# Changing an antibody against nitrogen regulatory protein P-II

The target is nitrogen regulatory protein P-II from Rhodospirillales.

Target sequence: METHRRKRVEIVVERARAPTILGRIRELGATGYTLIPDVSGQGHRGMMGGGEVFDTYRTVMILVIAHEDLARTLLAEIHALLENYTGIVYLSDVEVVRADHF

Starting antibody Fv, with heavy (HC) and light (LC) chains each numbered sequentially: VH: EVQLQQSGVELVRAGSSVKMSCKASGYTVTSYVMNWVKQRPGQGLEWIGYNYAEFGLLTYNEKFKGKTTLTVDKSSNTAYMQLRSLTSEDSAVYFCARTDGPNLDEGMAYWGQGTTLTVSS VL: DIQMTQIPSSLSASLGDRVSISCRASQDISNYLNWYQQKPDGTIKLLIYFSKKLHSGVPSRFSGSGSGTDYSLTISNLEQEDIATYFCQQDFDDPKTFGGGTKLEIK

Folding the sequences together gives this model.
Amino acid sequence: METHRRKRVEIVVERARAPTILGRIRELGATGYTLIPDVSGQGHRGMMGGGEVFDTYRTVMILVIAHEDLARTLLAEIHALLENYTGIVYLSDVEVVRADHF
Amino acid sequence: EVQLQQSGVELVRAGSSVKMSCKASGYTVTSYVMNWVKQRPGQGLEWIGYNYAEFGLLTYNEKFKGKTTLTVDKSSNTAYMQLRSLTSEDSAVYFCARTDGPNLDEGMAYWGQGTTLTVSS
Amino acid sequence: DIQMTQIPSSLSASLGDRVSISCRASQDISNYLNWYQQKPDGTIKLLIYFSKKLHSGVPSRFSGSGSGTDYSLTISNLEQEDIATYFCQQDFDDPKTFGGGTKLEIK
């Protein structure tokens, strides 16, 4: 099976910032995304608060698969948008089968 | 040119429902966040919620969650807000407002002219 | 919910004056603070976004300042067209919340 290398941009952010992130991703030329609503986790703030469970309806995950140049641009731009807010963005390497979709 | 044209004055009976419209022109209504804002005389501005239809994001201020339903019809390029179980406290001017979302977090950059709702007993 | 306290609630000034309106958030909002102008006819316009950035077409006599919990709108060289009610609004977290407004009148 022939595969093609791509990057996956992974963004975990509070729901209040999701519209800004999604709008920016489209402006930068991303042609597709996956939105995973209602993500849960425990951060540093939660651990300092004595183990309370975070509200899952307030955190989302956004995934974008793109060529490296666009993925690097997304990483830098989304990192800047998250600088003063709770959230993370990172890249991983992926292989895709249908090159014309990604 | 981006424009938001809201439906006109609404006079309705207490206990009934009303559905207001906000017709967008100059862009596709599903592609940007559409906010709704309430203004009662002397009470300032109160955010109701938003619909970002392309991404399936729908968020309400908890104060309005049982009171309101926000929808979008792409074919008519129109956003709607329905208010149910109307009382005199729902008498207000209601605005739709679009953010400038995809480039910058510019707040609510485009506003409709407002729909005046009067609820009668 | 993030509470926005806006001071003063009303303000009377003369043409050409410099005026400032204060807006305080109940928590750090990291410059996610917008300013709106509502004219007497009810129309609303965005003036300032992200604490200090001037929206397109807004005169440079309007400026924003502040950080953290404390923000200000300044209007220099006050003009007749500046008769309006001004609102701050935080965009840091949902629900989005507004200050109580400042009604500006020209003597």

All structures and binding effects here come from computation, not measurement.

## 1. HC L57F and LC D93P

HC Leu57, in CDR-H2, packs against target Pro19 and Leu35. LC Asp93, in CDR-L3, sits near the like-charged target Glu14. Are L57F and D93P tolerated without losing affinity?

Result: No, predicted affinity falls, and no reliable pose emerges. Phenylalanine may crowd the leucine's spot, or proline may strain the loop. Changes carry forward only when they improve the prediction, so the starting design stays.

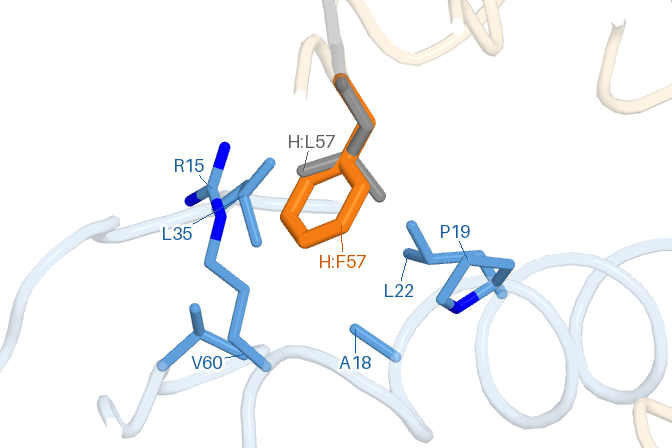
HC L57F near target Pro19 and Leu35, with the old side chain gray, the new one orange and target residues blue. These views use one predicted model apiece and draw its polar contacts as dashes; the discussion ignores those that don't recur across predictions.

## 2. HC L58P and LC K96R

The backbone of HC Leu58 hydrogen-bonds to target Arg15, while LC Lys96 lies near the equally positive target Arg17. Does this mutant gain or lose affinity?

Result: It is predicted to lose a great deal, and its placement is uncertain. Proline could distort the bonding backbone, and arginine leaves the repulsion unresolved.

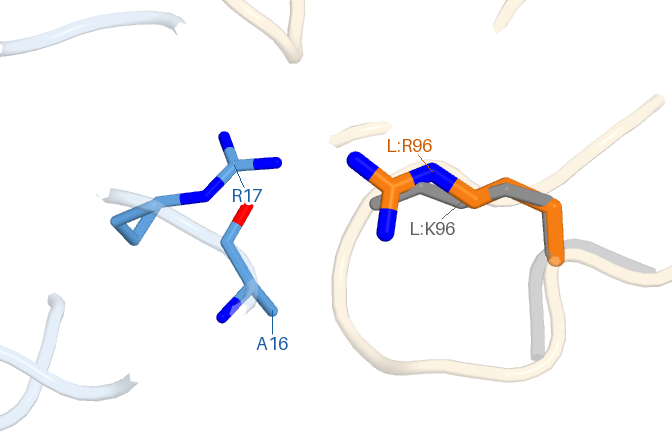
LC K96R laid onto the earlier pose, near target Ala16 and Arg17.

## 3. LC F92V and K96M

LC Phe92 packs against target Tyr85 and bonds to it through the backbone. LC Lys96 is the positive neighbor of target Arg17. Would F92V with K96M bind better or worse?

Result: Far worse, in the prediction, with no dependable pose. Methionine removes a positive charge, but branched valine may suit this loop poorly.

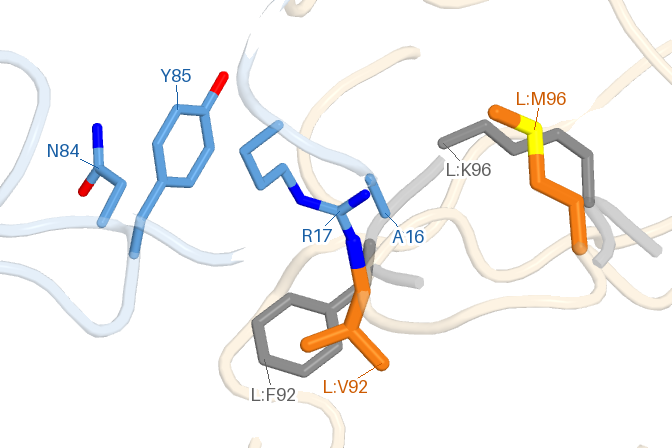
LC F92V and K96M near target Arg17 and Tyr85.

## 4. HC G101N and LC D91L

HC Gly101, in CDR-H3, has no steady target contact. LC Asp91 holds target Arg17 with a salt bridge and a backbone hydrogen bond. How does this mutant compare with the best design so far?

Result: Predicted binding is about the same. HC Asn101 makes no lasting contact either. LC Leu91 loses the bridge but keeps the backbone bond, and LC Phe92 adds another to target Arg17, perhaps compensating.

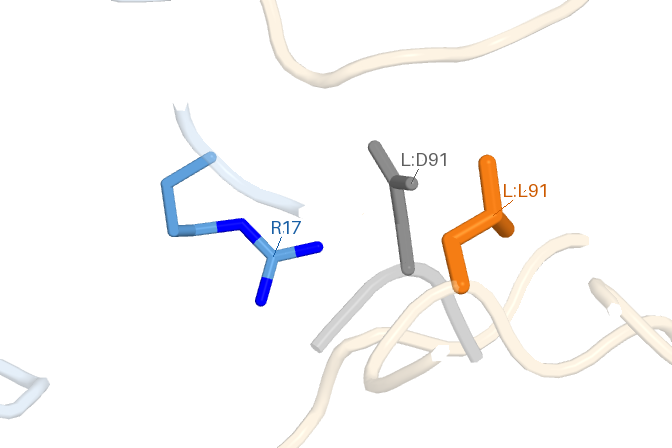
LC D91L beside target Arg17.

## 5. LC Y32M and D91N

LC Tyr32, in CDR-L1, packs against target Arg17, the salt-bridge partner of LC Asp91. Can the antibody take Y32M and D91N without losing affinity?

Result: Yes, computed affinity is roughly unchanged. LC Met32 packs against target Tyr85 instead. The backbones of LC Asn91 and Phe92 bond to target Arg17, and that of HC Leu104 to target Thr20. Again the bridge looks replaceable.

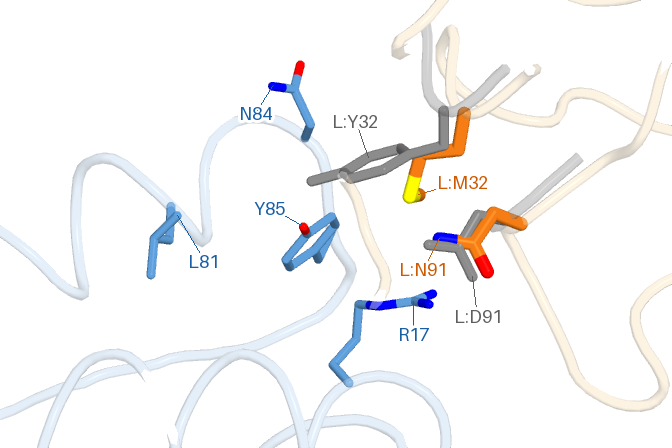
LC Y32M and D91N near target Arg17 and Tyr85.

## 6. HC V33G, F55H and L57W

HC Val33, in CDR-H1, packs against target Pro19. HC Phe55 covers target Leu22 and Tyr33, and HC Leu57 touches target Pro19 and Leu35. Is affinity gained or lost?

Result: The predicted loss is large, and the pose is unresolved. Removing one side chain, making another polar and enlarging a third probably spoils the hydrophobic fit.

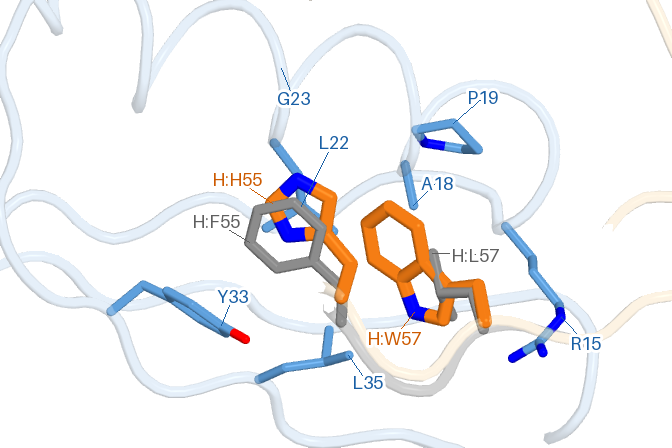
HC L57W and F55H laid onto the earlier pose, near target Pro19, Leu22, Tyr33 and Leu35.

## 7. HC N103L and LC D93S

HC Asn103 hydrogen-bonds to target Arg24 and Glu27, also packing against the latter. LC Asp93 neighbors target Glu14. Would this mutant bind better or worse?

Result: Worse, according to the model, which cannot place it confidently. Leucine's side chain offers no hydrogen bonds, which may outweigh any relief from removing the aspartate's charge.

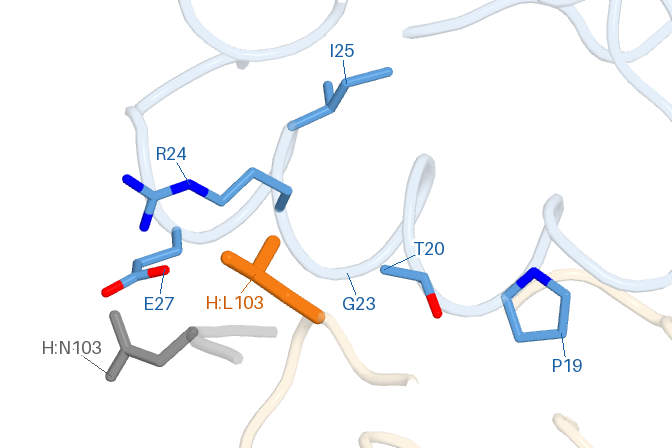
HC N103L laid onto the earlier pose, near target Arg24 and Glu27.

## 8. HC F55K and N103R

HC Phe55 rests on target Leu22 and Tyr33, and HC Asn103 bonds to target Arg24 and Glu27. How does the antibody bind with both made positive?

Result: Much more weakly, by prediction, and without a trustworthy pose. Lysine is probably a poor match for a hydrophobic patch, and target Arg24 could repel the new arginine.

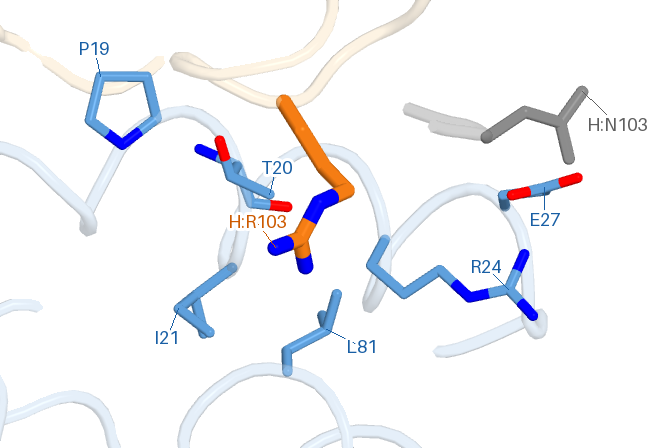
HC N103R laid onto the earlier pose, near target Arg24 and Glu27.

## 9. HC F55T, HC L58I and LC Y32H

HC Phe55 contacts target Leu22 and Tyr33, the HC Leu58 backbone bonds to target Arg15, and LC Tyr32 lies against target Arg17. Are these three changes tolerated?

Result: No, modelled affinity drops and the pose is uncertain. Threonine may cover too little of the hydrophobic patch, though the changes cannot be separated.

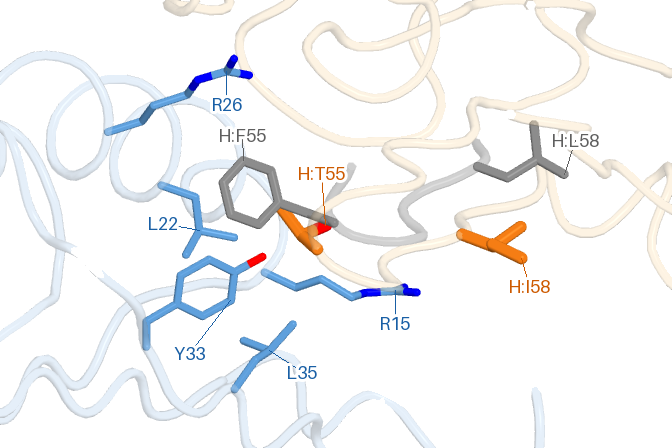
HC F55T and L58I near target Arg15, Leu22 and Tyr33.

## 10. HC V33W, HC Y52V and LC D93W

HC Val33 and Tyr52 both pack against target Pro19, and LC Asp93 is close to target Glu14. Does this mutant gain or lose affinity?

Result: It loses heavily in the prediction, with no convincing placement. Such large size changes may disrupt the cradle around target Pro19.

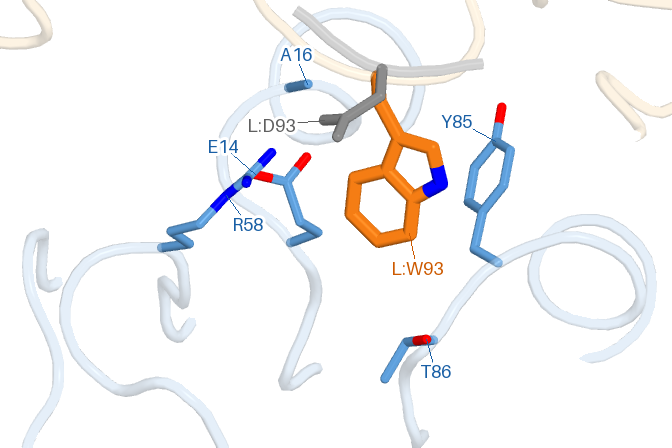
LC D93W near target Glu14, Ala16 and Tyr85.

## 11. HC N103D, LC Y32F and LC D93T

HC Asn103 bonds to target Arg24 and Glu27, LC Tyr32 touches target Arg17, and LC Asp93 neighbors target Glu14. Would this combination bind better or worse?

Result: Better, by prediction, and all three changes carry forward. HC Asp103 forms a salt bridge with target Arg24. LC Phe32 packs against target Arg17 and Tyr85, while LC Thr93 grazes target Ala16. Improved charge matching is plausible, but no single change can claim the gain.

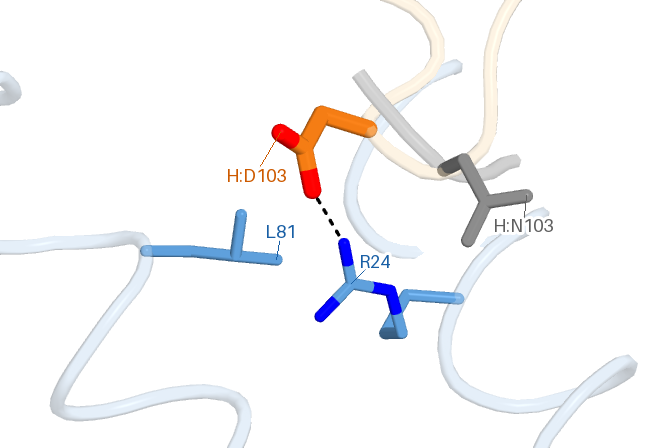
HC N103D near target Arg24, with the old binder laid onto the new pose.

## 12. HC D105P and LC D91T

HC Asp105 now packs against target Thr20 and hydrogen-bonds to it and target Tyr85. LC Asp91 still forms its bridge and backbone bond with target Arg17. How does this mutant compare with the best design so far?

Result: It is predicted to bind more tightly, so both changes stay. HC Pro105 only brushes target Thr20, and LC Thr91 keeps the backbone bond. HC Glu106 now forms a salt bridge with target Arg17 and bonds to target Thr20, while LC Lys96 no longer sits close to that arginine. Proline may help position the glutamate.

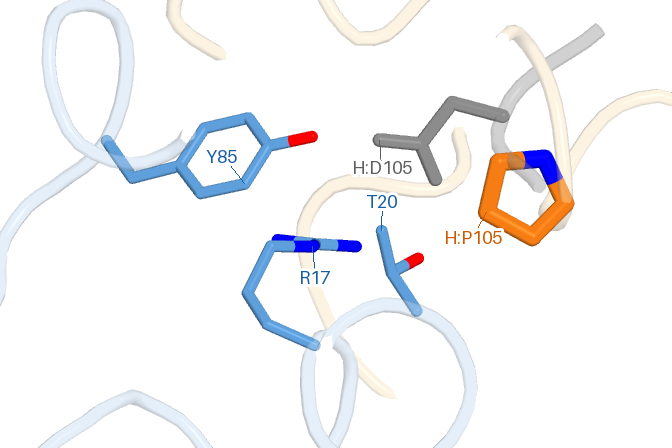
HC D105P near target Arg17, Thr20 and Tyr85.

## 13. HC F55Y, HC P105N and LC F92V

HC Phe55 packs against target Leu22, Arg26 and Tyr33, with a backbone bond to the last. HC Pro105 brushes target Thr20. LC Phe92 touches target Tyr57 and bonds through its backbone to target Arg17. Does affinity survive these changes?

Result: No, it is predicted to fall sharply, leaving no reliable pose. An added hydroxyl, a looser CDR-H3 or the branched valine could each contribute.

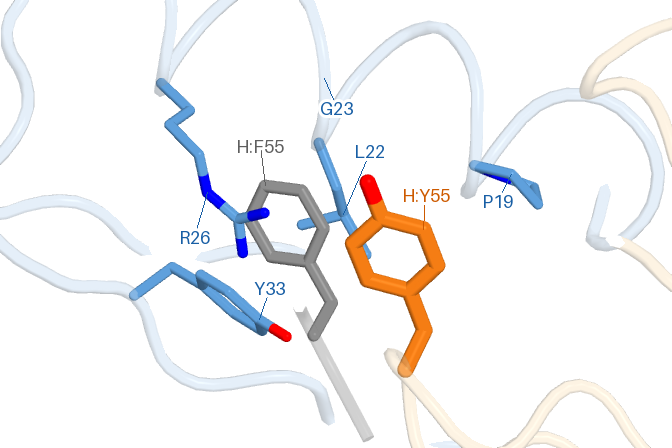
HC F55Y near target Leu22, Arg26 and Tyr33.

## 14. HC Y52F, HC P105D and LC F32Y

HC Tyr52 packs against target Pro19, HC Pro105 grazes target Thr20, and LC Phe32 contacts target Arg17 and Tyr85. Is affinity gained or lost with Y52F and these two reversions?

Result: Much is lost, the model predicts, and the pose shifts. HC Phe52 still touches target Pro19, but LC Tyr32 only skims target Glu14 and Arg17. HC Asp105 bridges to target Arg17, while HC Asp103 and Glu106 lose their salt bridges, apparently a poor trade.

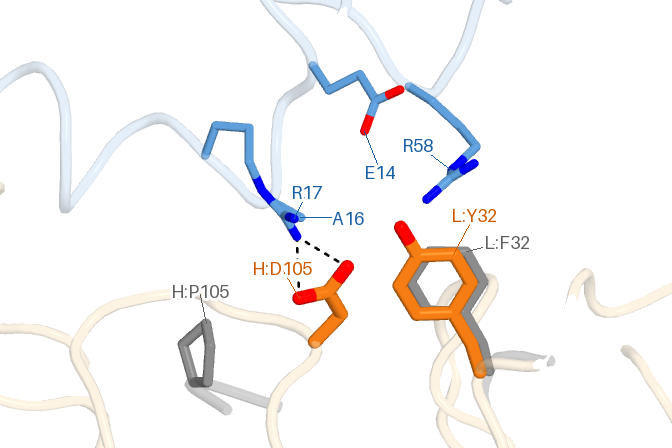
LC F32Y and HC P105D near target Glu14, Ala16 and Arg17, with the old binder laid onto the new pose.

## 15. HC E54L and E106N

HC Glu54 packs against target Arg26 and forms a salt bridge with it. HC Glu106 bridges to target Arg17 and bonds to target Thr20. Would neutral replacements bind better or worse?

Result: Worse, in the model. HC Leu54 still packs against target Arg26 and gains a backbone bond to target Tyr33, while HC Asn106 keeps the bond to target Thr20. Both bridges vanish, the likeliest cause.

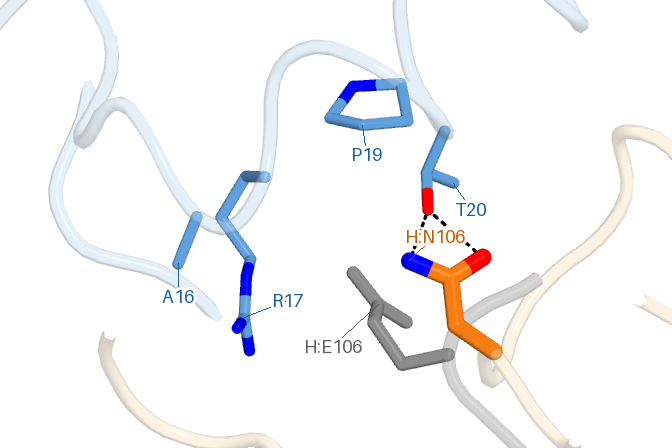
HC E106N near target Arg17 and Thr20.

## 16. HC F55L and LC F32Y

HC Phe55 spans target Leu22, Arg26 and Tyr33, and LC Phe32 contacts target Arg17 and Tyr85. How does this mutant compare with the best design so far?

Result: Predicted binding is weaker. LC Tyr32 keeps both contacts. HC Leu55 retains the backbone bond to target Tyr33 but packs only against target Leu22, and HC Thr59 loses its bond to target Arg15. The phenyl ring's broader coverage may matter.

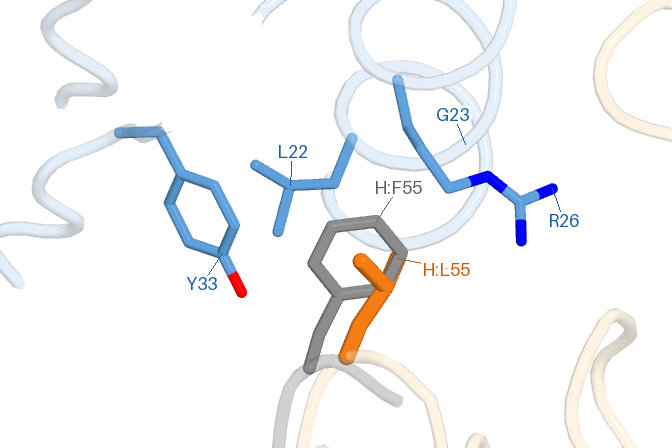
HC F55L near target Leu22, Arg26 and Tyr33.

## 17. HC L104T and LC P95V

Neither HC Leu104, in CDR-H3, nor LC Pro95, in CDR-L3, steadily touches the target. Are L104T and P95V tolerated?

Result: Yes, predicted affinity even improves, and both are kept. Neither new residue makes steady contact, but LC Asp94 now packs against target Arg15 and Ala16, and the backbone bond to target Tyr33 passes from HC Phe55 to Glu54. The effect is probably indirect, through loop shape.

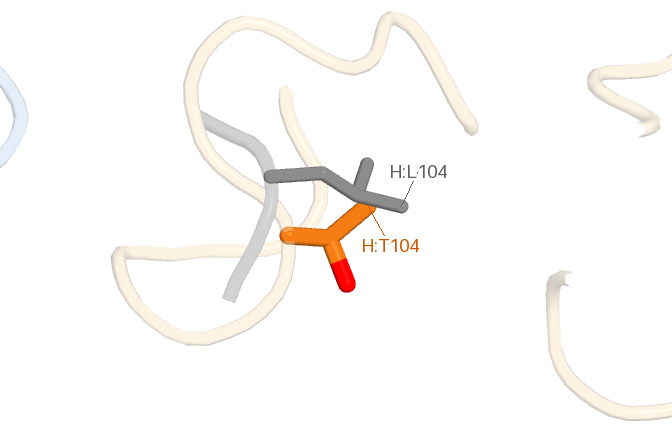
HC L104T, with no target residue close enough to draw.

## 18. HC L58W and LC F92Q

The backbones of HC Leu58 and LC Phe92 bond to target Arg15 and Arg17, respectively, and the phenylalanine also touches target Tyr57. Does this mutant gain or lose affinity?

Result: Neither, by prediction, so the changes are not kept. Both backbone bonds survive, perhaps explaining the tolerance. Packing against target Tyr57 disappears, as do the HC Glu54 bond to target Tyr33, LC Asp94 packing against target Arg15, and the close approach of HC Asp103 to target Glu27.

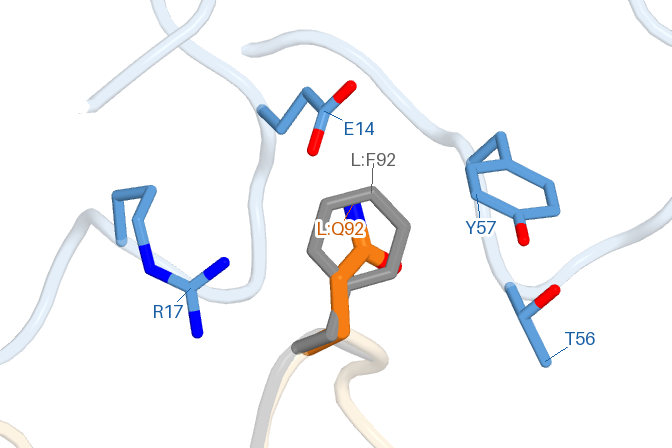
LC F92Q near target Arg17 and Tyr57.

## What this target wants

Mutant 17 is the overall best, with a confidently modelled interface and far better predicted binding than the start. It carries HC N103D, L104T and D105P, plus LC Y32F, D91T, D93T and P95V.

Final sequences: VH: EVQLQQSGVELVRAGSSVKMSCKASGYTVTSYVMNWVKQRPGQGLEWIGYNYAEFGLLTYNEKFKGKTTLTVDKSSNTAYMQLRSLTSEDSAVYFCARTDGPDTPEGMAYWGQGTTLTVSS VL: DIQMTQIPSSLSASLGDRVSISCRASQDISNFLNWYQQKPDGTIKLLIYFSKKLHSGVPSRFSGSGSGTDYSLTISNLEQEDIATYFCQQTFTDVKTFGGGTKLEIK

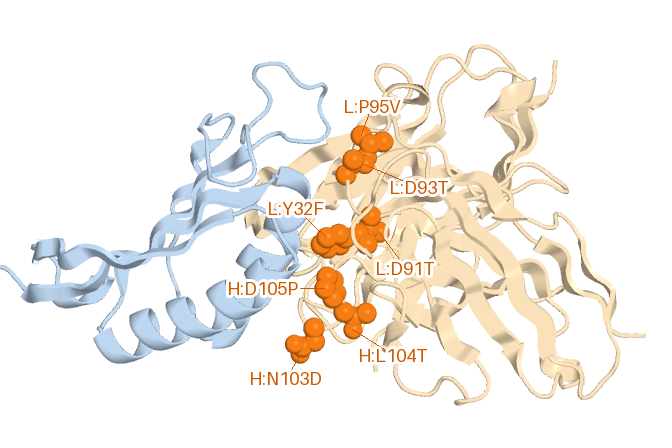
The final complex, with the target pale blue, the binder pale orange and side chains that differ from the start as orange spheres.

Every mutant combined changes, so lessons about single positions remain inferences.

The predictions favor a close hydrophobic fit over target Pro19, Leu22, Tyr33 and Leu35, supplied by HC Val33, Tyr50, Tyr52, Phe55 and Leu57. Every mutant that replaced HC Phe55 fared worse.

Around this patch, they favor acids facing the target's arginines: HC Glu54 at Arg26, HC Asp103 at Arg24, HC Glu106 at Arg17 and LC Asp94 at Arg15. LC positions 91 and 92 hold target Arg17 through their backbones, so position 91 needs no acid. LC Phe32 suits target Arg17 and Tyr85, LC Thr93 avoids a like charge near target Glu14, and HC Pro105 with HC Thr104 and LC Val95 may shape the loops.

The predictions argue against resizing the residues around target Pro19, neutralizing HC Glu54 and Glu106 together, or placing leucine or arginine at HC 103, proline at HC 58 or valine at LC 92.